Engineer: Which surface of the target does this nanobody cover? The target is a HEPN domain-containing protein from an unclassified member of the Chloroflexota. Here are the two chains, each numbered sequentially from its first residue.
Target sequence: MDWKVQVKTELDLARAAREAGNEGKARVCARRAAGYVIGEYLRQRELPSVRSSAYARLQYLRSLPNISPQVRNVTDHFLVRITPDHTLPVEVDLLSEVRWLAYELLADIIE
Starting nanobody: QVQLQESGGGLVQAGGSLRLSCTVSGRTDSRGSLGWFRQAAGKGREFVAAMKVSSDATYHTDSVKGRFTISKDSAKNTMYLQMNSLKPEDTAVYYCAHRRKSAGGPGADAYRNWGQGTQVTVSS

Predicted complex (target, then binder):
């Protein structure tokens, strides 16, 4: 499966959820999209895909000893627990951060 | 090797406009990208915008989206950053950089080819 198709599909779902006022679903979709980006990074580096879940891939990325502060911050934004009112405790746009992560990890720009 | 040189920086009043140029010489990776970064005094370099070498695909960081536009003129081997509605917080040294397709990764050293920088100062 082309990773760009998987990412675009999840971003489209995230945008639709946001338009419907469902930020919780938008976050879940954005997190899945990030998982596909990290999965492609692992595949290109011939690293074993230890877990299939987006959560496991985000945890792996965060654990890297030479991770940049910017990559660490972005992964933390995807891992932050949503508040009881279904909002993030920080003011960030996870959909934009998926595109940034793809640029950073894969040197590619998602349309 | 790729060499990059920025120009077009200067002093401008808040709300004003400025266009930066990045002249590129040497072999670029046609599957890679060119980007703009900035560094305010006492801070690390931050990503501003990027575009693919061989297409019109662009990406801008949220703080500049709608105000800054990255573009290129392939005939002149030049990338531009059009900066509109400038704010004092845009004050920084601006750098252009080239990134090979294969250089993606989670580390801070993904870019190997940098210009020397051009100062942009936005007065209030």
């Amino acid at each position: 499966m082309d990773w760009k198709v998987q990412v675009k599909t999840e971003l489209d779902l995230a945008r639709a959820a946001r338009e419907a006022g469902n930020e919780g679903k938008a976050r879940v979709c954005a997190r899945r999209a990030a998982g596909y980006v990290i999965g492609e990074y692992l595949r290109q580096r011939e690293l074993p895909s230890v877990r299939s879940s987006a959560y496991a891939r985000l945890q792996y990325l965060r654990s890297l000893p030479n991770i940049s502060p910017q990559v660490r911050n972005v992964t933390d934004h995807f891992l932050v627990r949503i508040t009881p009112d279904h909002t993030l405790p920080v003011e960030v746009d996870l959909l934009s951060e998926v595109r940034w992560l793809a640029y950073e990890l894969l040197a590619d720009i998602i349309e | 090797q790729v060499q990059l040189q920025e120009s077009g920086g200067g002093l401008v009043q808040a709300g004003g406009s400025l266009r930066l140029s990045c002249t590129v010489s040497g072999r670029t990776d046609s599957r890679g990208s060119l980007g703009w970064f900035r560094q305010a005094a006492g801070k690390g370099r931050e990503f501003v915008a990027a575009m693919k070498v061989s297409s019109d695909a662009t990406y801008h960081t949220d703080s500049v989206k709608g105000r800054f536009t990255i573009s290129k003129d392939s005939a002149k081997n030049t990338m531009y950053l059009q900066m509109n509605s400038l704010k004092p917080e845009d004050t920084a040294v601006y750098y252009c950089a080239h990134r090979r397709k294969s250089a993606g990764g989670p580390g801070a050293d993904a870019y190997r080819n940098w210009g020397q920088g051009t100062q942009v100062t936005v007065s209030s």

Analyst: Mostly one face of a target helix, with Ser96, Arg99, Trp100, Tyr103 and Glu104, plus the loop just after it, with Asp108 and Ile109. The patch mixes greasy and aromatic surface with charges of both signs. In the nanobody, CDR2 lies over Trp100, Tyr103 and Ile109, while CDR3 reaches Glu104, Asp108 and the target's Arg45. Keep in mind that every structure and every binding result we discuss is computed by a model; none has been measured.

Engineer: The first step is R99Y, in CDR3. Does it leave the binder better or worse than the starting design?

Analyst: Worse, and by a wide margin, in the prediction. The binder's Arg99 forms a salt bridge with the target's Glu104 and hydrogen-bonds to the backbone of Tyr103 and Glu104. With Tyr99 the model settles on no reliable pose, so there are no new contacts to read. Tyrosine has no charge to offer Glu104, which may be part of the reason. Arg99 stays.

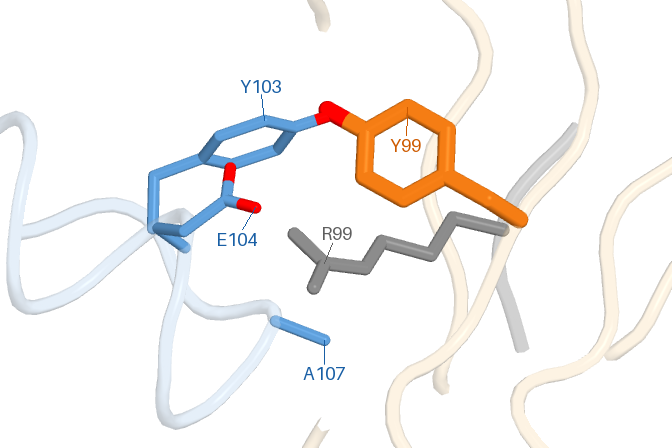
R99Y, with the old side chain in gray, the new one in orange and the target's Tyr103, Glu104 and Ala107 in blue, laid onto the earlier pose. Throughout, dashed lines are the polar contacts of just the one model drawn; the discussion ignores those that don't recur across predictions.

Engineer: Next is Y59L, in CDR2. Does this mutation make the binder stick better?

Analyst: Yes, far better, the model predicts. Tyr59 hydrogen-bonds to the backbone of the target's Ser96 and rests against Arg99 and Trp100. Leu59 gives up that hydrogen bond but touches Arg99, Trp100, Tyr103 and Ile109. A compact greasy side chain probably suits this largely nonpolar pocket. The gain comes even though the binder's Arg99 loses its salt bridge with Glu104. Leu59 joins the working design.

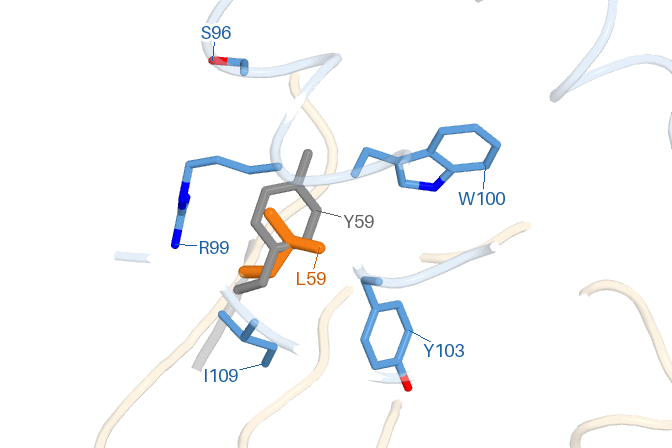
Y59L beside the target's Ser96, Arg99, Trp100, Tyr103 and Ile109.

Engineer: What does L59M, at that same CDR2 position, do to affinity?

Analyst: It reduces it, according to the model. Met59 touches the same four target residues as Leu59, so the contacts don't explain the drop. Methionine's longer, floppier chain may pay more to be held still, but that is a guess. Leu59 stays.

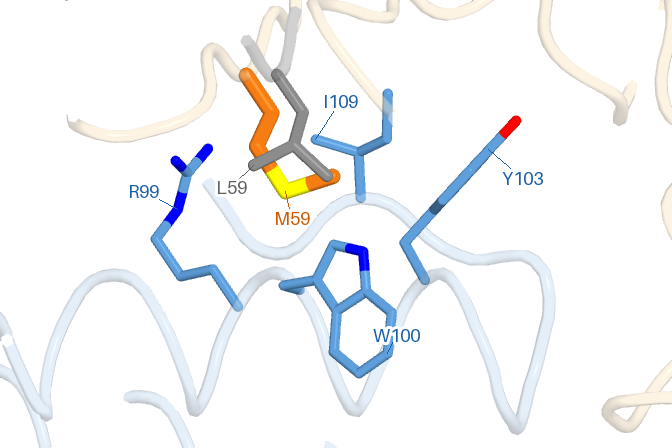
L59M beside the target's Arg99, Trp100, Tyr103 and Ile109.

Engineer: Back in CDR3, take R99P. Better or worse than the working design?

Analyst: Far worse, by the prediction. Arg99 still hydrogen-bonds to the backbone of Tyr103 and Glu104 and lies against Tyr103 and Ala107. With Pro99 no dependable pose emerges. Proline stiffens the chain, which may stop the loop from taking the shape it needs. The working design keeps Arg99.

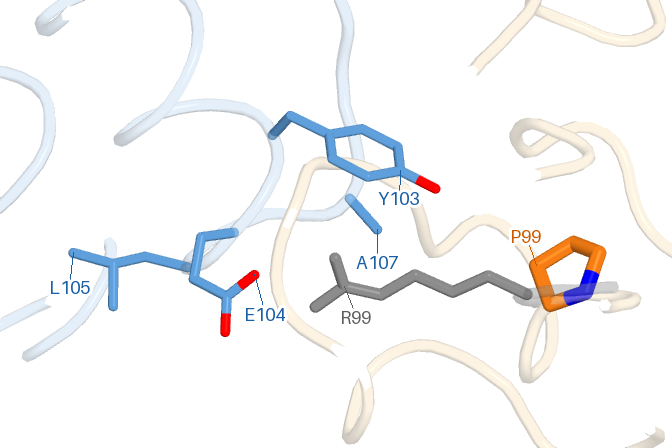
R99P beside the target's Tyr103, Glu104, Leu105 and Ala107, laid onto the earlier pose.

Engineer: And L59V in CDR2: does the binder hold the target more tightly with it?

Analyst: No, binding is expected to stay roughly where it was. Val59 keeps Trp100, Tyr103 and Ile109 and loses only the contact with the target's Arg99. It is smaller but still greasy, which is probably why little changes. With no clear gain, Leu59 remains.

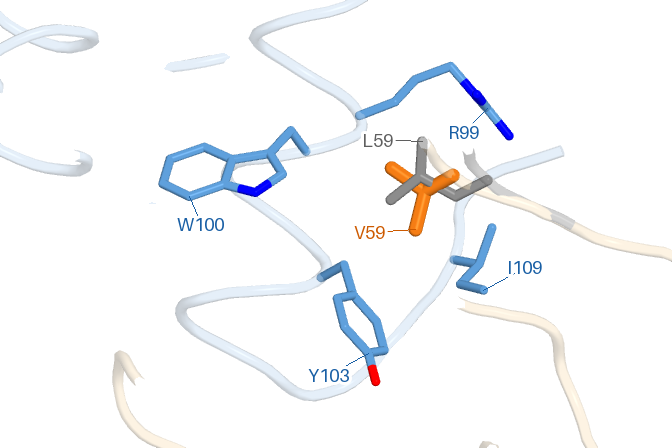
L59V beside the target's Arg99, Trp100, Tyr103 and Ile109.

Engineer: What happens to affinity with K52Y, also in CDR2?

Analyst: It falls sharply in the model. Lys52 forms a salt bridge with the target's Asp108 and lies along Ile109. For Tyr52 the model finds no trustworthy pose. Tyrosine can touch Ile109 but cannot supply the positive charge Asp108 pairs with, a likely reason for the loss. Lys52 stays.

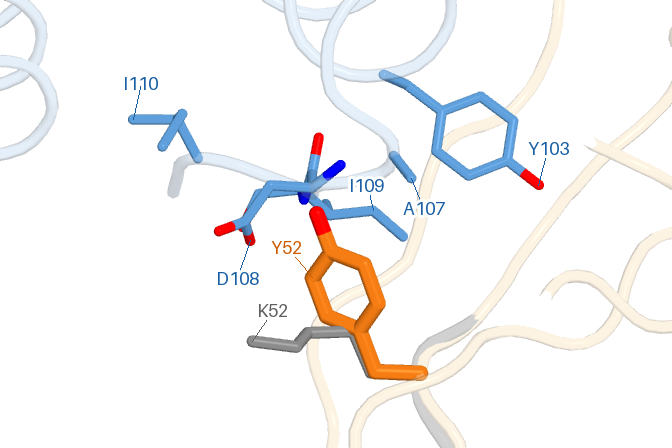
K52Y beside the target's Tyr103, Ala107, Asp108, Ile109 and Ile110, laid onto the earlier pose.

Engineer: Now L59K. Does it leave predicted binding better or worse?

Analyst: Much worse, as modelled. Leu59 sits among Arg99, Trp100, Tyr103 and Ile109, and the model can't place the Lys59 version with any certainty. A charged side chain is probably costly to bury against such greasy neighbours. Leu59 is kept.

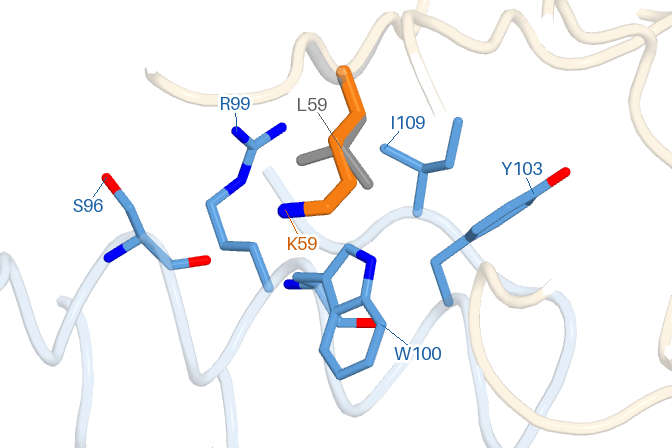
L59K beside the target's Ser96, Arg99, Trp100, Tyr103 and Ile109, laid onto the earlier pose.

Engineer: The next step combines S33R + L59I + Y111W, one mutation in each CDR. Does the trio make the binder stick better?

Analyst: No, it is predicted to bind far worse. Ser33 and Tyr111 both hydrogen-bond to the target's Tyr103 and rest against it, and Leu59 fills the pocket beside them. The triple variant yields no reliable pose. All three residues change around Tyr103 at once, so crowding is possible, but no single mutation can be blamed. None is carried forward.

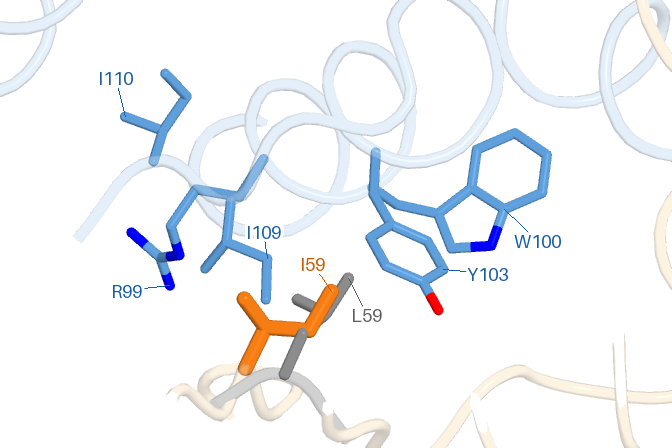
L59I beside the target's Arg99, Trp100, Tyr103, Ile109 and Ile110.

Engineer: Another trio, all in CDR3: R99V + G105R + P106N. What does it do to affinity?

Analyst: It should raise it, the model says. Val99 loses arginine's hydrogen bonds but still lies on Tyr103 and Ala107. Arg105 forms a salt bridge with the target's Glu46, where Gly105 made only slight contact. Asn106 grazes Arg45, whereas Pro106 rested on Tyr41, Glu104 and Leu105. The whole pose shifts, and the binder's Arg112 now pairs with Glu104. The new charge pairs may help, but the three mutations can't be separated. All three enter the working design.

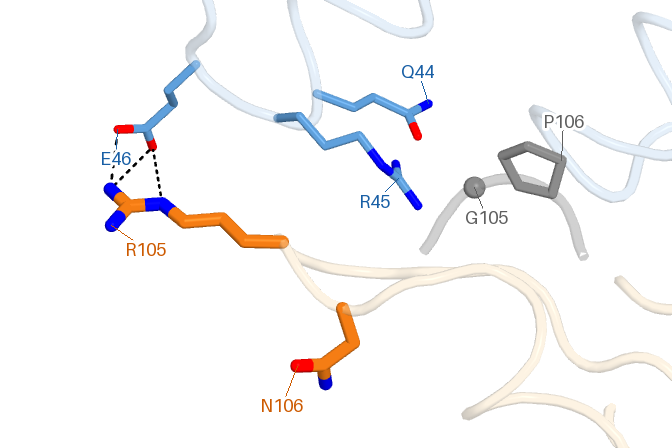
P106N and G105R beside the target's Gln44, Arg45 and Glu46, with the old binder laid onto the new pose.

Engineer: Now S33T + R100K + R112L, in CDR1 and CDR3. Better or worse?

Analyst: Worse, in the model's estimate. Thr33 swaps Ser33's hydrogen bond to Tyr103 for contact with Tyr103 and Ile109. Lys100 has no steady partner, and Arg100 had only a faint one in Ala107. Leu112 cannot keep Arg112's salt bridge with Glu104, a plausible cause, though the set doesn't isolate it. The working design stays as it was.

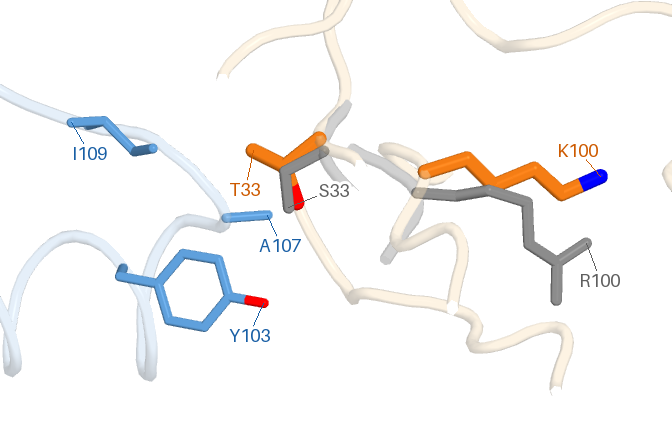
S33T and R100K beside the target's Tyr103, Ala107 and Ile109.

Engineer: V99Y puts tyrosine at position 99, this time with Arg105 and Asn106 in the same loop. Does the binder stick better?

Analyst: Yes, it is predicted to improve binding. Val99 touches Tyr103 and Ala107; Tyr99 touches both, adds Glu104 and hydrogen-bonds to Glu104's backbone. Its larger, partly polar ring likely makes fuller use of this spot. Arg112 also gains a hydrogen bond to Tyr103, while Lys101 loses its salt bridge with Asp108. Tyrosine failed here on the starting design, so the surrounding loop seems to matter. Tyr99 is carried forward.

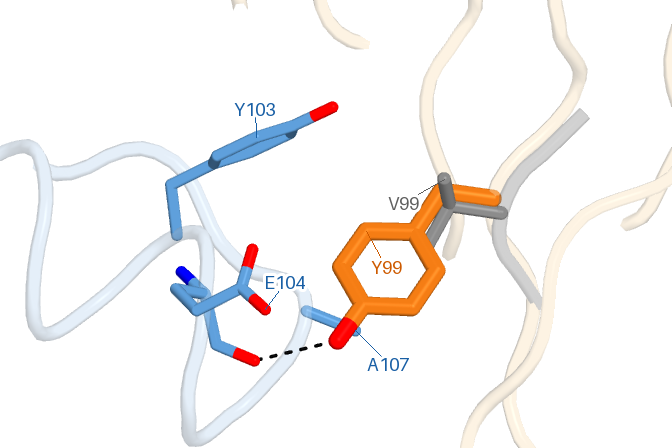
V99Y beside the target's Tyr103, Glu104 and Ala107.

Engineer: In CDR2 again, what does L59F do to affinity?

Analyst: It lowers it, by the model's reckoning. Phe59 keeps Arg99 and Trp100 but loses Tyr103 and Ile109, both of which Leu59 reaches. The flat, bulky ring probably fits this pocket less well than leucine's compact shape. Leu59 stays.

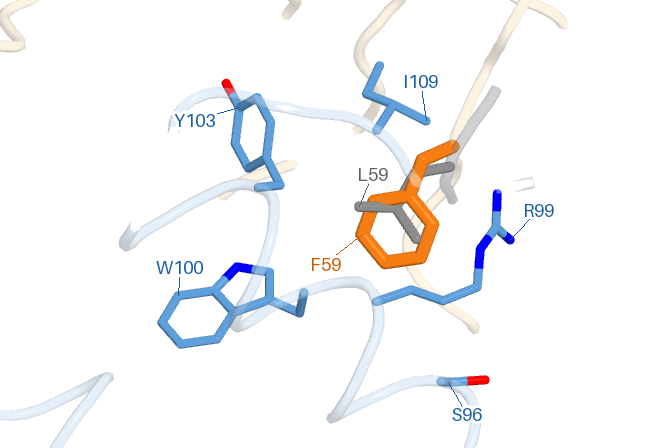
L59F beside the target's Ser96, Arg99, Trp100, Tyr103 and Ile109.

Engineer: Then L59Y + G107L + A108D, spanning CDR2 and CDR3. Does that leave the binder better or worse?

Analyst: Far worse, the prediction says. In the working design Gly107 just reaches the target's Gln44, while Ala108 lies against Gln44 and its backbone hydrogen-bonds to Arg45. With all three changed, no pose can be relied on. Tyr59 would give up leucine's greasy fit, but the share of each mutation is unknown. None is kept.

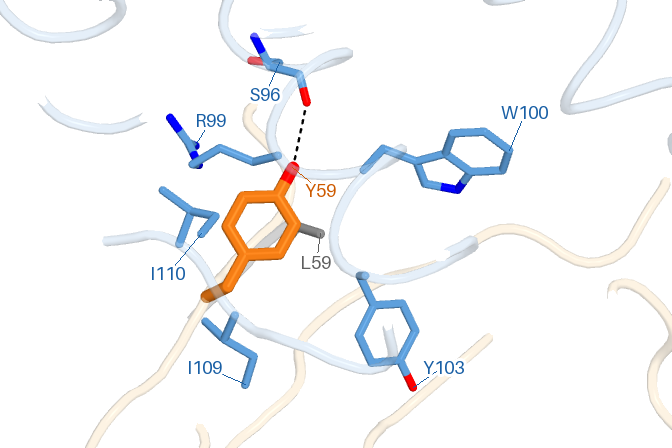
L59Y beside the target's Ser96, Arg99, Trp100, Tyr103, Ile109 and Ile110.

Engineer: L59V can be tested on the current working design too. Does it make the binder stick better here?

Analyst: No, predicted binding is about equal. Val59 again gives up only the target's Arg99. Elsewhere Ser55 gains a hydrogen bond to Glu111 and Lys65 a salt bridge with Asp93, while Lys52 loses Ile109 and Asp62 its hydrogen bond to Ser96. These gains and losses may roughly cancel. Leu59 stays.

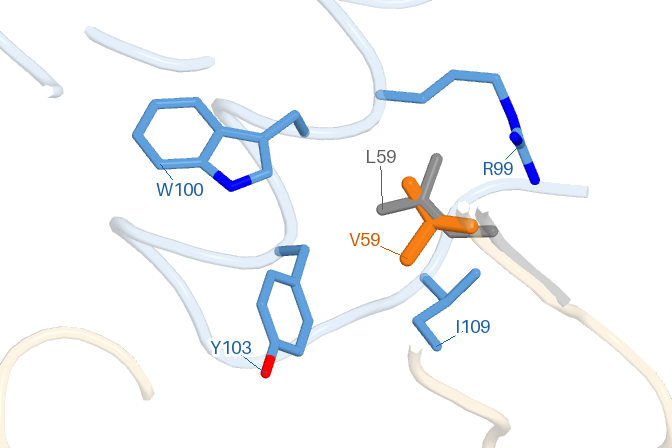
L59V beside the target's Arg99, Trp100, Tyr103 and Ile109.

Engineer: And L59E: what is its effect on affinity?

Analyst: A large reduction, as computed. No firm pose comes out for Glu59. The target's Arg99 is close by and has the opposite charge, yet that doesn't rescue it. Burying a charge among greasy residues is the likelier problem, and that would fit Lys59 as well. Leu59 remains.

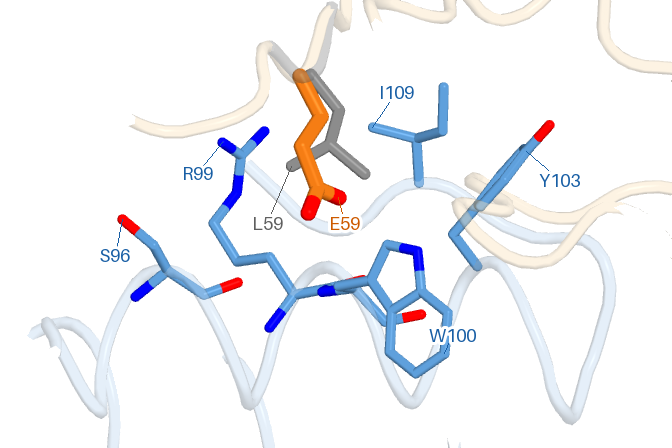
L59E beside the target's Ser96, Arg99, Trp100, Tyr103 and Ile109, laid onto the earlier pose.

Engineer: In CDR3, G107D. Better or worse than the working design?

Analyst: Far worse, in the prediction. Gly107 has only a light touch on Gln44, so little direct contact is at stake, yet the Asp107 version finds no dependable pose. Glycine is small and flexible, and the loop may need that here. Gly107 is kept.

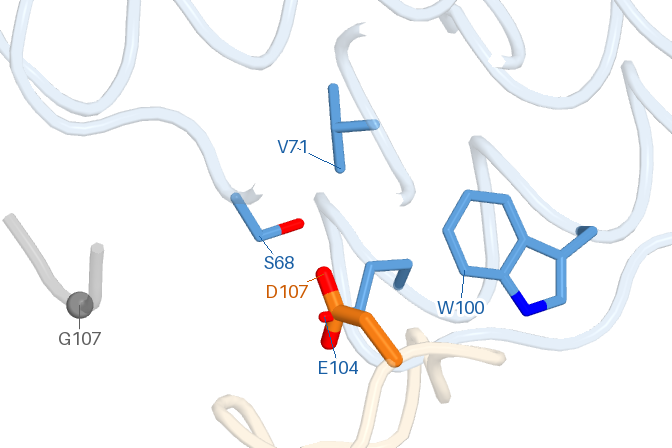
G107D beside the target's Ser68, Val71, Trp100 and Glu104, laid onto the earlier pose.

Engineer: Two positions along, D109G. Does it help the binder hold on?

Analyst: No, the model expects binding to stay about the same. Asp109 only grazes the target's Arg45, and Gly109 has no steady contact. Asp62 also loses its hydrogen bond to Ser96. Asp109 was probably contributing little despite the opposite charge nearby. It stays.

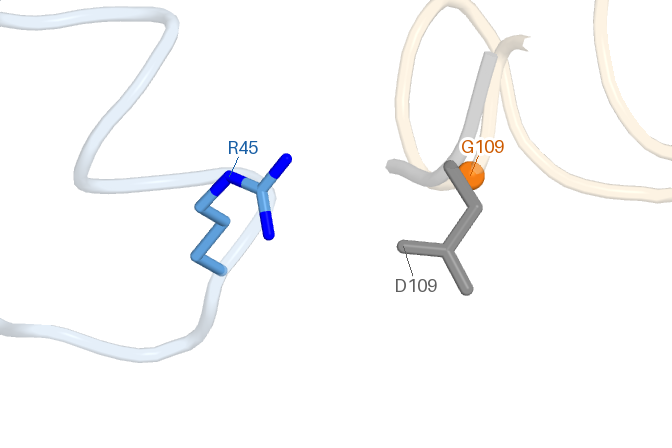
D109G beside the target's Arg45.

Engineer: And S33I, in CDR1: what does it do to affinity?

Analyst: It reduces it, the model predicts. Ser33 brushes Tyr103 and Ile109, while Ile33 presses on both and on Ala107 and Asp108. But Asp62 loses its hydrogen bond to Ser96, and Tyr99 loses its contact with Glu104. The bulkier side chain may be disturbing its neighbours. Ser33 stays.

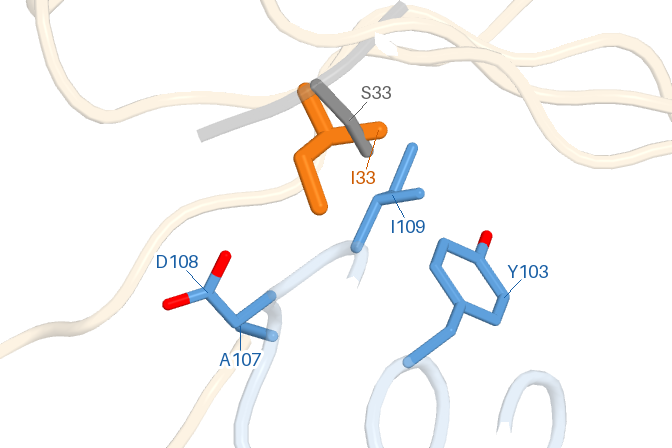
S33I beside the target's Tyr103, Ala107, Asp108 and Ile109.

Engineer: So which design comes out on top overall?

Analyst: The one reached with V99Y. Relative to the start it carries Y59L + R99Y + G105R + P106N, and it is predicted to bind far better.
Final nanobody: QVQLQESGGGLVQAGGSLRLSCTVSGRTDSRGSLGWFRQAAGKGREFVAAMKVSSDATLHTDSVKGRFTISKDSAKNTMYLQMNSLKPEDTAVYYCAHYRKSAGRNGADAYRNWGQGTQVTVSS

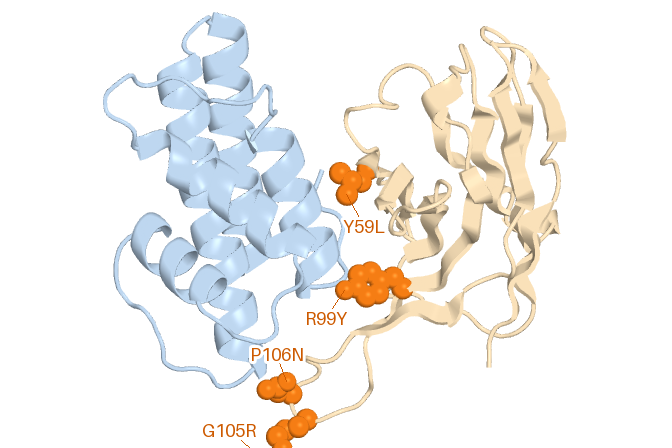
The whole final complex, with the target in pale blue, the binder in pale orange and the side chains that differ from the start as orange spheres.

Engineer: What does this target want from a binder, then?

Analyst: The predictions favor a compact, greasy side chain at position 59, against the target's Arg99, Trp100, Tyr103 and Ile109. Leucine does best and valine about as well; methionine and phenylalanine fall behind, and a charge of either sign is strongly disfavored. Isoleucine and tyrosine did badly there only in combinations, though replacing the original tyrosine with leucine helped greatly.

At position 52, they favor keeping lysine opposite Asp108. At 99, tyrosine is favored against Tyr103, Glu104 and Ala107, but only alongside Arg105 and Asn106; proline is best avoided. Those two neighbours arrived together with Val99, so their separate value is unknown. Arg112, which pairs with Glu104, looks worth keeping, although its loss was tested only in a group.

Small residues are the safer choice at 33 and 107: isoleucine at 33 and aspartate at 107 both hurt, and the larger replacements tried in combinations fared no better. Position 109 seems tolerant. Above all, extra contact is no guarantee: Ile33 touches more of the target than serine does and is still predicted to bind worse.